# Recognising a charged surface: a nanobody against gluconolactonase

A surface rich in charged and polar groups is a demanding one to bind, because each group taken out of water needs a new partner. The site considered here, on gluconolactonase from *Zymomonas mobilis*, mixes acids, arginines and aromatic rings, mostly on loops.

Target sequence: NGSTIGKITKFSPRLDAILDVSTPIEVIASDIQWSEGPVWVKNGNFLLFSDPPANIMRKWTPDAGVSIFLKPSGHAEPIPAGQFREPGSNGMKVGPDGKIWVADSGTRAIMKVDPVTRQRSVVVDNYKGKRFNSPNDLFFSKSGAVYFTDPPYGLTNLDESDIKEMNYNGVFRLSPDGRLDLIEAGLSRPNGLALSPDETKLYVSNSDRASPNIWVYSLDSNGLPTSRTLLRNFRKEYFDQGLAGLPDGMNIDKQGNLFASAPGGIYIFAPDGECLGLISGNPGQPLSNCCFGEKGQTLFISASHNVVRVRTKTFG

Starting nanobody: QVQLQESGGGLVQPGSSLRLSCAASGFTFSNYWMHWVRQAPGKGPEWVSVISYSGGSTNYATSVKGRFSISRDNPSKTLYLQMNSLRPEDSAVYYCARETGYDRYEKGTYYFDYRGQGTQVTVSS

Co-folded model of the target and the binder:
Amino acid sequence: NGSTIGKITKFSPRLDAILDVSTPIEVIASDIQWSEGPVWVKNGNFLLFSDPPANIMRKWTPDAGVSIFLKPSGHAEPIPAGQFREPGSNGMKVGPDGKIWVADSGTRAIMKVDPVTRQRSVVVDNYKGKRFNSPNDLFFSKSGAVYFTDPPYGLTNLDESDIKEMNYNGVFRLSPDGRLDLIEAGLSRPNGLALSPDETKLYVSNSDRASPNIWVYSLDSNGLPTSRTLLRNFRKEYFDQGLAGLPDGMNIDKQGNLFASAPGGIYIFAPDGECLGLISGNPGQPLSNCCFGEKGQTLFISASHNVVRVRTKTFG
Amino acid sequence: QVQLQESGGGLVQPGSSLRLSCAASGFTFSNYWMHWVRQAPGKGPEWVSVISYSGGSTNYATSVKGRFSISRDNPSKTLYLQMNSLRPEDSAVYYCARETGYDRYEKGTYYFDYRGQGTQVTVSS
């Protein structure tokens, strides 16, 4: 095919260790209603990604292209009229058990999927007896704890949804022994998240155009936040420059470089917070999330109606 | 220069079928996701259905799923909506629309830069 989009912009010579700005942004999938939550499944060498408004989890391989992996990926059919705008799955990660753990917006739960049998089961669907809103993204610690975000994007009318039970949009930590902690309740639109490789930092994006921020939380030895600082505010990019997107999904490489969706594309931040570069789609095309795959040097990016890939010098 | 012209509406009884057409000109039709939107008297517009560039992916509002079928013919630059098992609540002016974007974060709605003048569907009770 050879189709490509967008461009890569260098802000610092430090980007040269991460990727070449002449590297093509190659289209590998088209005809997606809204691509989200890519995850590379090493055992079997394939990409999974979500199409949340379509209620489909899709699979890609170089040989077969795109196929349906799960339909429905989230809420069982029929969908209750007027309750869901995105009934499907969203963010996904391979868990320590080898299963696909899913921020399942439509089922309103963290789910897991056996990649061989494709059977789904609930990991957690409530906090203190109240159902989650519509989980969006998740990230594992090395110990097997999972951090996840619970914004209202799956629900019709968002914060004003008739079925929303919580009066906040939380960030949670589920420990391997099953303890569930609400670790942040004050963000309006918590979305993507990632841990630094040494797990001293948790990055969380807020997808609110009034407060379009990426936050950095310092973590104690129990993985709980002790303080936060602002990595970046994107109001200028969104309002003044009119760039597509809002802070969304993110991932991290082995060196601690953060790859984070925000207005304009995927921004690359060094561990010290310096912004090194930007991977952009075509004008008006948001890039919503990303993951490393293949042998760790391919960055797969969800790009609205497309999924794209970029070769990197770094390892995810 | 961009033109979208809907046709195929009419007055029908409940349970009937209709097929709407939308003729497109003035742009590269196969580059765009296309939609059907309807508007009943005294109500705001209601999204009905979407189809991808190639026709390989489709989606529907819950109120019409299982009854309506969207399709396209890129060589003839034509969008279709097959409407089966029509109900009185389906009565509306139906518009085809060209997508320019999707506001997932604030409104969860599609942006359209062009739509046609519409075709009236009336399902009498």
């Amino acid at each position: 095919n050879g189709s490509t989009i967008g461009k890569i912009t260098k802000f610092s010579p430090r980007l040269d260790a991460i990727l070449d700005v002449s590297t093509p942004i190659e289209v590998i999938a088209s005809d997606i209603q809204w691509s989200e939550g890519p995850v590379w499944v090493k055992n079997g060498n394939f990409l999974l990604f979500s199409d949340p408004p379509a209620n489909i989890m899709r699979k890609w391989t170089p040989d077969a292209g795109v196929s349906i992996f799960l339909k429905p990926s989230g809420h069982a059919e029929p969908i209750p009229a007027g309750q869901f705008r995105e009934p499907g799955s969203n963010g996904m990660k391979v868990g320590p058990d080898g299963k696909i753990w899913v921020a399942d917006s439509g089922t309103r739960a963290i789910m897991k999927v056996d990649p061989v049998t494709r059977q789904r089961s609930v990991v957690v669907d409530n906090y203190k007896g109240k159902r989650f809103n519509s989980p969006n993204d998740l990230f594992f610690s090395k110990s097997g704890a999972v951090y996840f975000t619970d914004p209202p994007y799956g629900l019709t009318n968002l914060d004003e949804s008739d079925i929303k039970e919580m009066n906040y949009n939380g960030v949670f930590r589920l420990s391997p022994d099953g303890r569930l902690d609400l670790i942040e309740a004050g963000l309006s639109r918590p979305n993507g998240l990632a841990l630094s490789p040494d797990e001293t930092k948790l990055y969380v994006s807020n997808s609110d155009r009034a407060s379009p921020n990426i936050w950095v939380y310092s973590l104690d030895s129990n993985g709980l936040p002790t303080s936060r600082t602002l990595l970046r505010n994107f109001r200028k990019e969104y309002f003044d420059q009119g760039l597509a997107g809002l802070p969304d999904g993110m991932n991290i490489d082995k060196q601690g470089n953060l790859f984070a969706s925000a207005p304009g594309g995927i921004y690359i931040f060094a561990p010290d917070g310096e912004c090194l570069g930007l991977i952009s789609g075509n004008p008006g095309q948001p890039l919503s999330n990303c993951c490393f795959g293949e042998k760790g040097q391919t960055l797969f990016i969800s790009a609205s109606h497309n999924v794209v890939r970029v070769r990197t010098k770094t390892f995810g | 220069q961009v033109q979208l012209q809907e046709s195929g509406g009419g007055l029908v009884q409940p349970g009937s079928s209709l097929r709407l057409s939308c003729a497109a000109s003035g742009f590269t039709f196969s580059n765009y996701w296309m939609h059907w939107v309807r508007q009943a008297p005294g109500k705001g517009p209601e999204w009905v259905s979407v189809i991808s560039y190639s026709g390989g992916s489709t989606n529907y509002a819950t109120s019409v799923k299982g009854r309506f079928s969207i399709s396209r013919d890129n060589p003839s630059k034509t969008l279709y909506l097959q409407m089966n098992s029509l109900r009185p609540e389906d009565s509306a002016v139906y518009y085809c629309a060209r997508e320019t974007g999707y506001d997932r974060y604030e409104k969860g709605t599609y942006y359209f830069d062009y739509r046609g003048q519409g075709t009236q569907v009336t399902v009498s009770s």

Nothing here is measured in a laboratory: both the structures and the effects of substitutions are computed. Numbering runs sequentially along each chain, without an antibody scheme. Each round modifies the best design so far, called the parent.

## 1. Positions 57, 59 and 102

With aspartate in place of Ser57, isoleucine in place of Asn59 and valine in place of Tyr102, the nanobody is predicted to bind worse. The original residues hydrogen-bond to the target's Asp31, Gln33 and Pro53 and rest against its Trp34. The variant docks differently, meeting target Arg235, Phe239 and Arg209, so no single loss can be blamed.

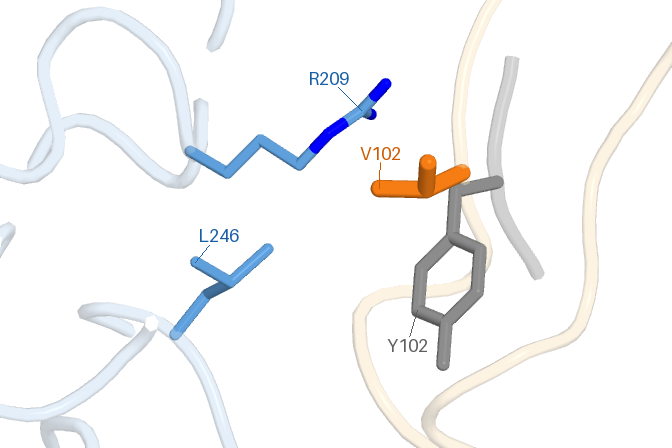
Valine (orange) in place of Tyr102 (gray), with target Arg209 and Leu246 (blue) and the parent overlaid on the new pose. The close-ups each come from a single predicted structure, whose polar contacts are dashed; the text counts only contacts that most of the models share.

## 2. Positions 50, 102 and 106

Histidine in place of Val50, isoleucine in place of Tyr102 and tryptophan in place of Glu106 come out behind in the prediction. Each new side chain finds target surface to lie against, but the binder shifts, and its Ser57 and Asn59 lose hydrogen bonds to target Asp31 and Gln33. The added contacts apparently fail to compensate.

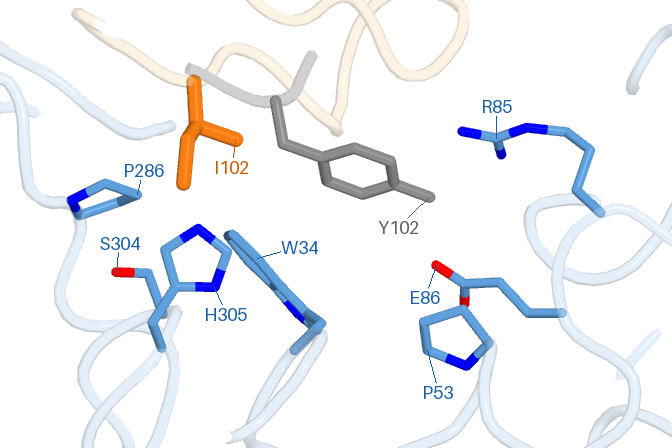
Isoleucine in place of Tyr102, amid target residues including Trp34, Pro286 and His305.

## 3. Positions 56, 62, 100, 107 and 109

This round puts tyrosine in place of Thr62 and serine in place of Gly56, Thr100, Lys107 and Thr109. Predicted binding is far stronger, and the variant becomes the parent. These positions at most graze the target, before and after, so their contacts do not explain the gain.

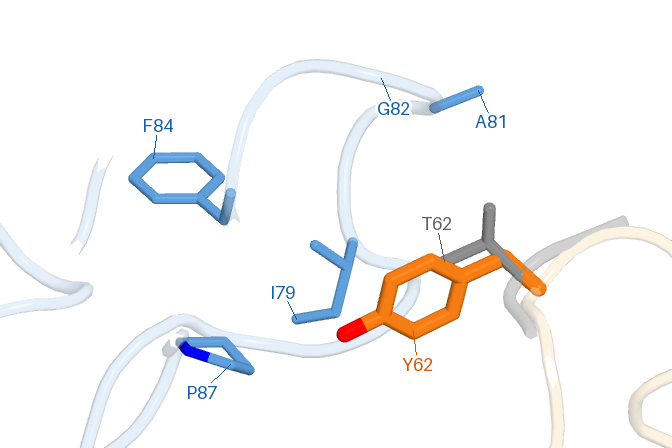
Tyrosine in place of Thr62, near target Ile79, Ala81 and Gly82.

## 4. Positions 62 and 106

Threonine in place of Tyr62 and aspartate in place of Glu106 leave predicted binding about the same, and the parent stays. The shorter acid keeps the salt bridge to target Arg209, which the binder's Asp103 now joins, while position 62 remains peripheral.

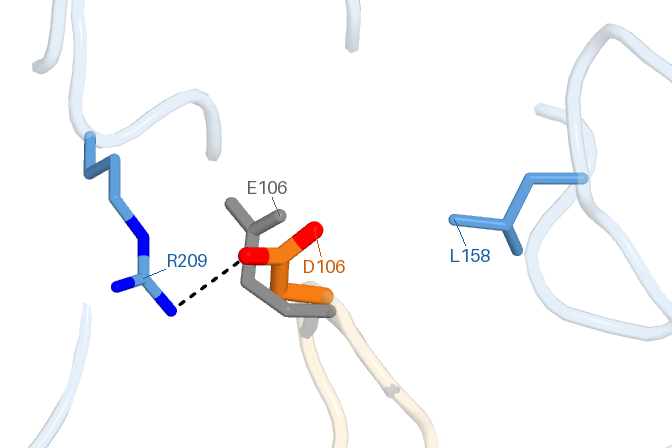
Aspartate in place of Glu106, with target Leu158 and Arg209.

## 5. Positions 57 and 62

With aspartate in place of Ser57 and threonine in place of Tyr62, the design is far less likely to bind, by the model. Ser57 hydrogen-bonds to the backbone of target Asp31. Aspartate trades that bond for a salt bridge to target Arg58, but also approaches the negative charge of target Asp51. The lost bond and repulsion are plausible causes, though the substitution is not tested alone.

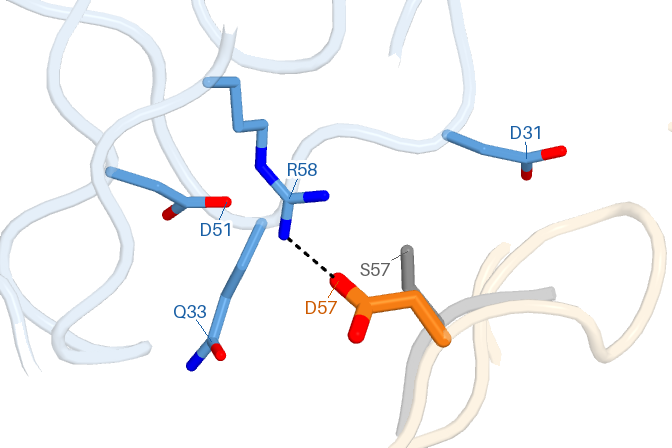
Aspartate in place of Ser57, with target Asp31, Gln33, Asp51 and Arg58.

## 6. Positions 99, 102, 104 and 105

CDR3 receives threonine in place of Glu99, methionine in place of Tyr102, glutamine in place of Arg104 and glutamate in place of Tyr105. Predicted binding is far weaker, and the model cannot place the binder reliably.

In the parent, Arg104 pairs with the target's Glu36, Glu86 and Asp248. Its neighbour Tyr105 lies against target Tyr153 and Leu246 and hydrogen-bonds to the same Asp248. Removing a cation and adding an anion probably suits this acidic region poorly, although the individual effects cannot be separated.

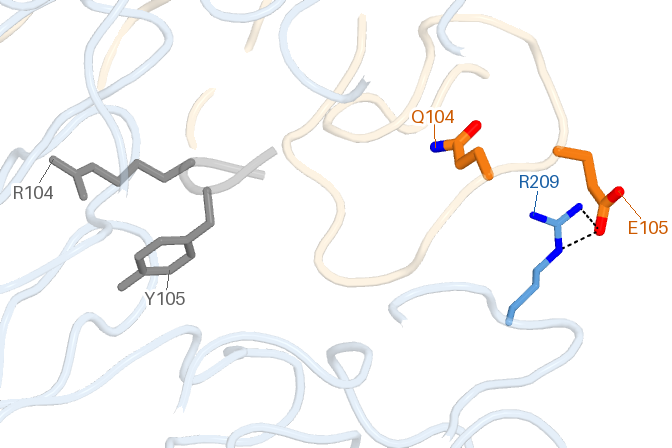
Glutamate in place of Tyr105 and glutamine in place of Arg104, with target Arg209 and the parent overlaid on the new pose.

## 7. Positions 31, 50, 62, 106 and 111

The substitutions are serine in place of Asn31, isoleucine in place of Val50, leucine in place of Glu106, and threonine in place of both Tyr62 and Tyr111. The design is predicted to bind better, and all are carried forward.

The larger Ile50 settles against target Gln33, which valine only brushed. Leu106 keeps contact with target Arg209, giving up a salt bridge but removing a negative charge beside target Asp208. Either change might help; the other positions have little or no contact.

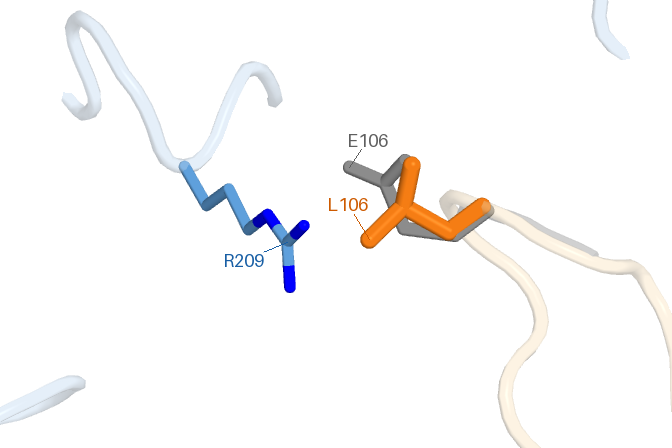
Leucine in place of Glu106, beside target Arg209.

## 8. Positions 56 and 106

Glutamate in place of both Ser56 and Leu106 is predicted to be harmless, without displacing the parent. The new carboxylates sit near target Asp31 and Asp208, respectively. Perhaps these flexible side chains stay hydrated enough to soften the repulsion.

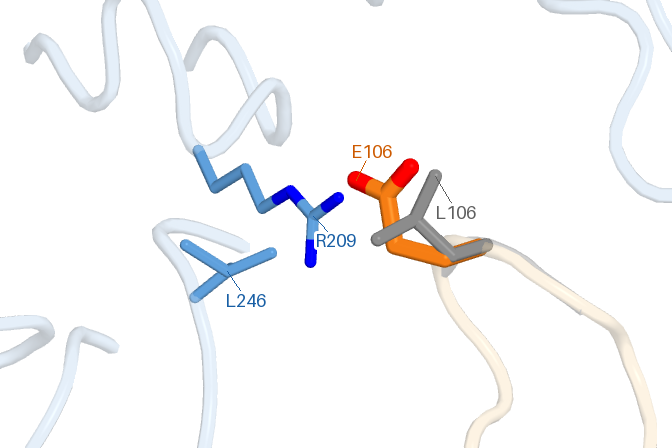
Glutamate in place of Leu106, with target Arg209 and Leu246.

## 9. Positions 33 and 106

Tyrosine in place of Trp33, with glutamate in place of Leu106, comes out far behind in the prediction. The binder's indole spans target Asp31, Ile32, Gln33 and His305. Tyrosine covers less, despite a new hydrogen bond to the Ile32 backbone, and binder Ser57 loses its bond to target Asp31. Since round 8 tolerates Glu106, the smaller ring is the likelier cause.

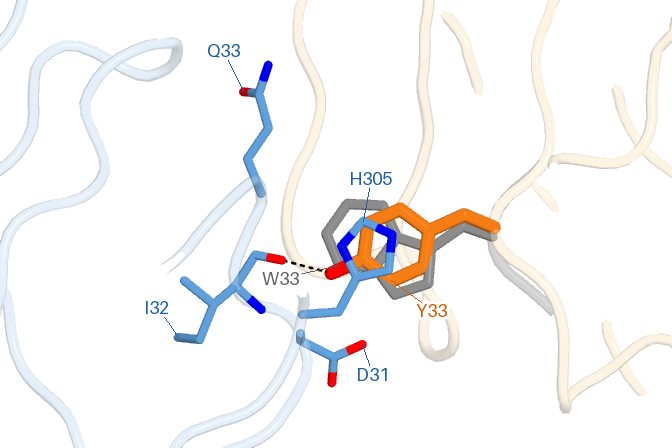
Tyrosine in place of Trp33, with target Asp31, Ile32, Gln33 and His305.

## 10. Positions 31 and 101

Asparagine in place of Ser31 and serine in place of Gly101 come out about level in the prediction and are not kept. Neither binder position holds a lasting contact with the target, and the small rearrangements elsewhere seem to matter little.

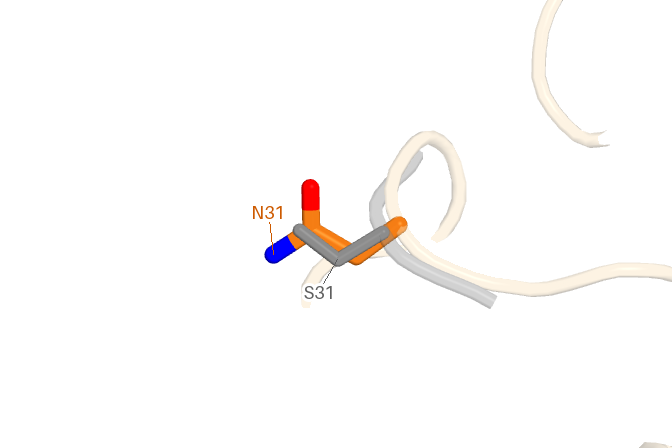
Asparagine in place of Ser31, with no target residue near enough to draw.

## 11. Positions 62 and 106

With isoleucine in place of Thr62 and glutamate in place of Leu106, predicted binding is essentially unchanged, so the parent stands. Isoleucine gains nonpolar contact with target Ile79 and Ala81, to no evident benefit, and glutamate lies along target Arg209 as leucine does.

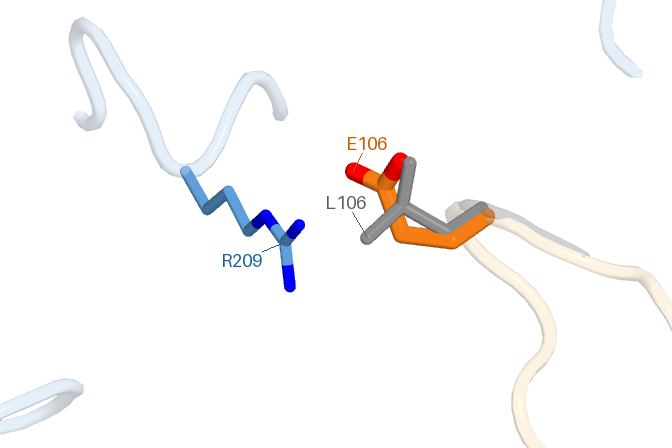
Glutamate in place of Leu106, next to target Arg209.

## 12. Positions 53, 57 and 61

Arginine in place of Tyr53, threonine in place of Ser57 and glutamate in place of Ala61 are together predicted to be slightly helpful, giving a new parent. Threonine preserves the hydroxyl and the bond to the backbone of target Asp31. That aspartate gains a hydrogen bond from binder Ser56 but loses those from the binder's backbone at 53 and 54. Glu61 makes no stable contact, and this mixed exchange does not clearly explain the gain.

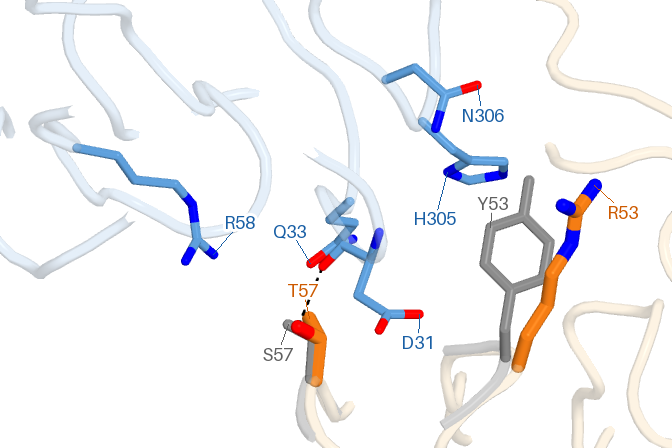
Threonine in place of Ser57 and arginine in place of Tyr53, near target Asp31, Gln33, Arg58 and His305.

## 13. Positions 33, 59 and 102

Histidine in place of Trp33, threonine in place of Asn59 and valine in place of Tyr102 make binding far less likely, by the model. No dependable docking emerges. Large rings that cover target Gln33 and Trp34 shrink just as a hydrogen-bonding amide disappears, which probably removes too much support at once.

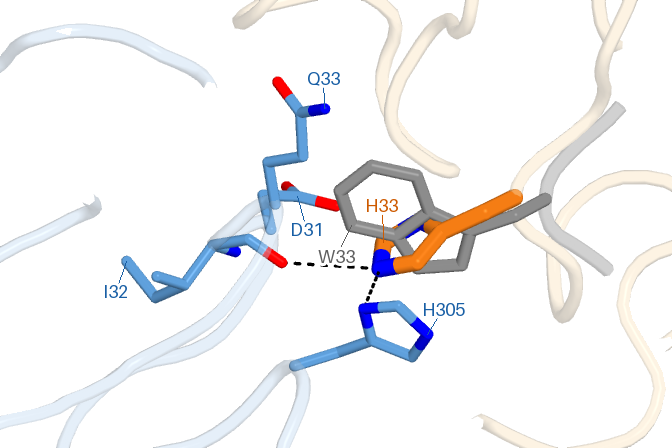
Histidine in place of Trp33, with target Asp31, Ile32, Gln33 and His305.

## 14. Position 99

With leucine in place of Glu99 as its only substitution, the nanobody is predicted to bind far worse. Glutamate hydrogen-bonds to target His305, whereas leucine cannot and finds no steady partner. Binder Ile50, Ser52 and Asn59 also lose contacts with target Gln33 or Asp31, suggesting that Glu99 helps align the whole patch.

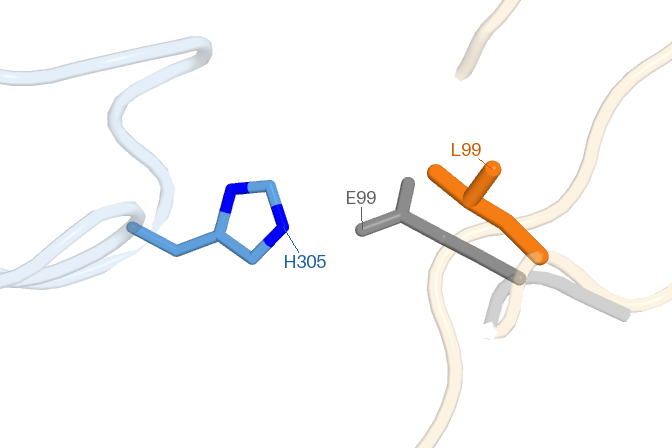
Leucine in place of Glu99, with target His305.

## What the target asks of a binder

The best design comes from round 12 and also carries the surviving substitutions of rounds 3 and 7. Its interface is modelled confidently, and it is predicted to bind far better than the starting nanobody.

Final sequence: QVQLQESGGGLVQPGSSLRLSCAASGFTFSSYWMHWVRQAPGKGPEWVSIISRSGSTTNYETSVKGRFSISRDNPSKTLYLQMNSLRPEDSAVYYCARESGYDRYLSGSYTFDYRGQGTQVTVSS

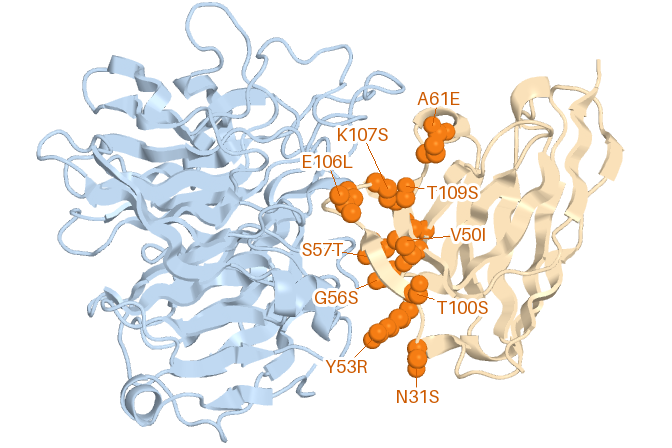
The final complex, with the target pale blue, the binder pale orange and side chains that differ from the start as orange spheres.

Around the target's Asp31, Gln33 and His305, the predictions favor a binder with tryptophan at 33, glutamate at 99, asparagine at 59 and small hydroxyl side chains at 52, 54 and 57. For the target's Trp34 and acidic cluster, they favor arginine at 104 with tyrosines at 102 and 105. Only Glu99 is tested alone; the rest is inferred from contacts and grouped substitutions.

Binder positions 62 and 106 accept polar or nonpolar residues. The changes to avoid, by the model, are smaller side chains at 33 and 102, an acid at 57, leucine at 99, and a more negative CDR3 tip facing the target's carboxylates.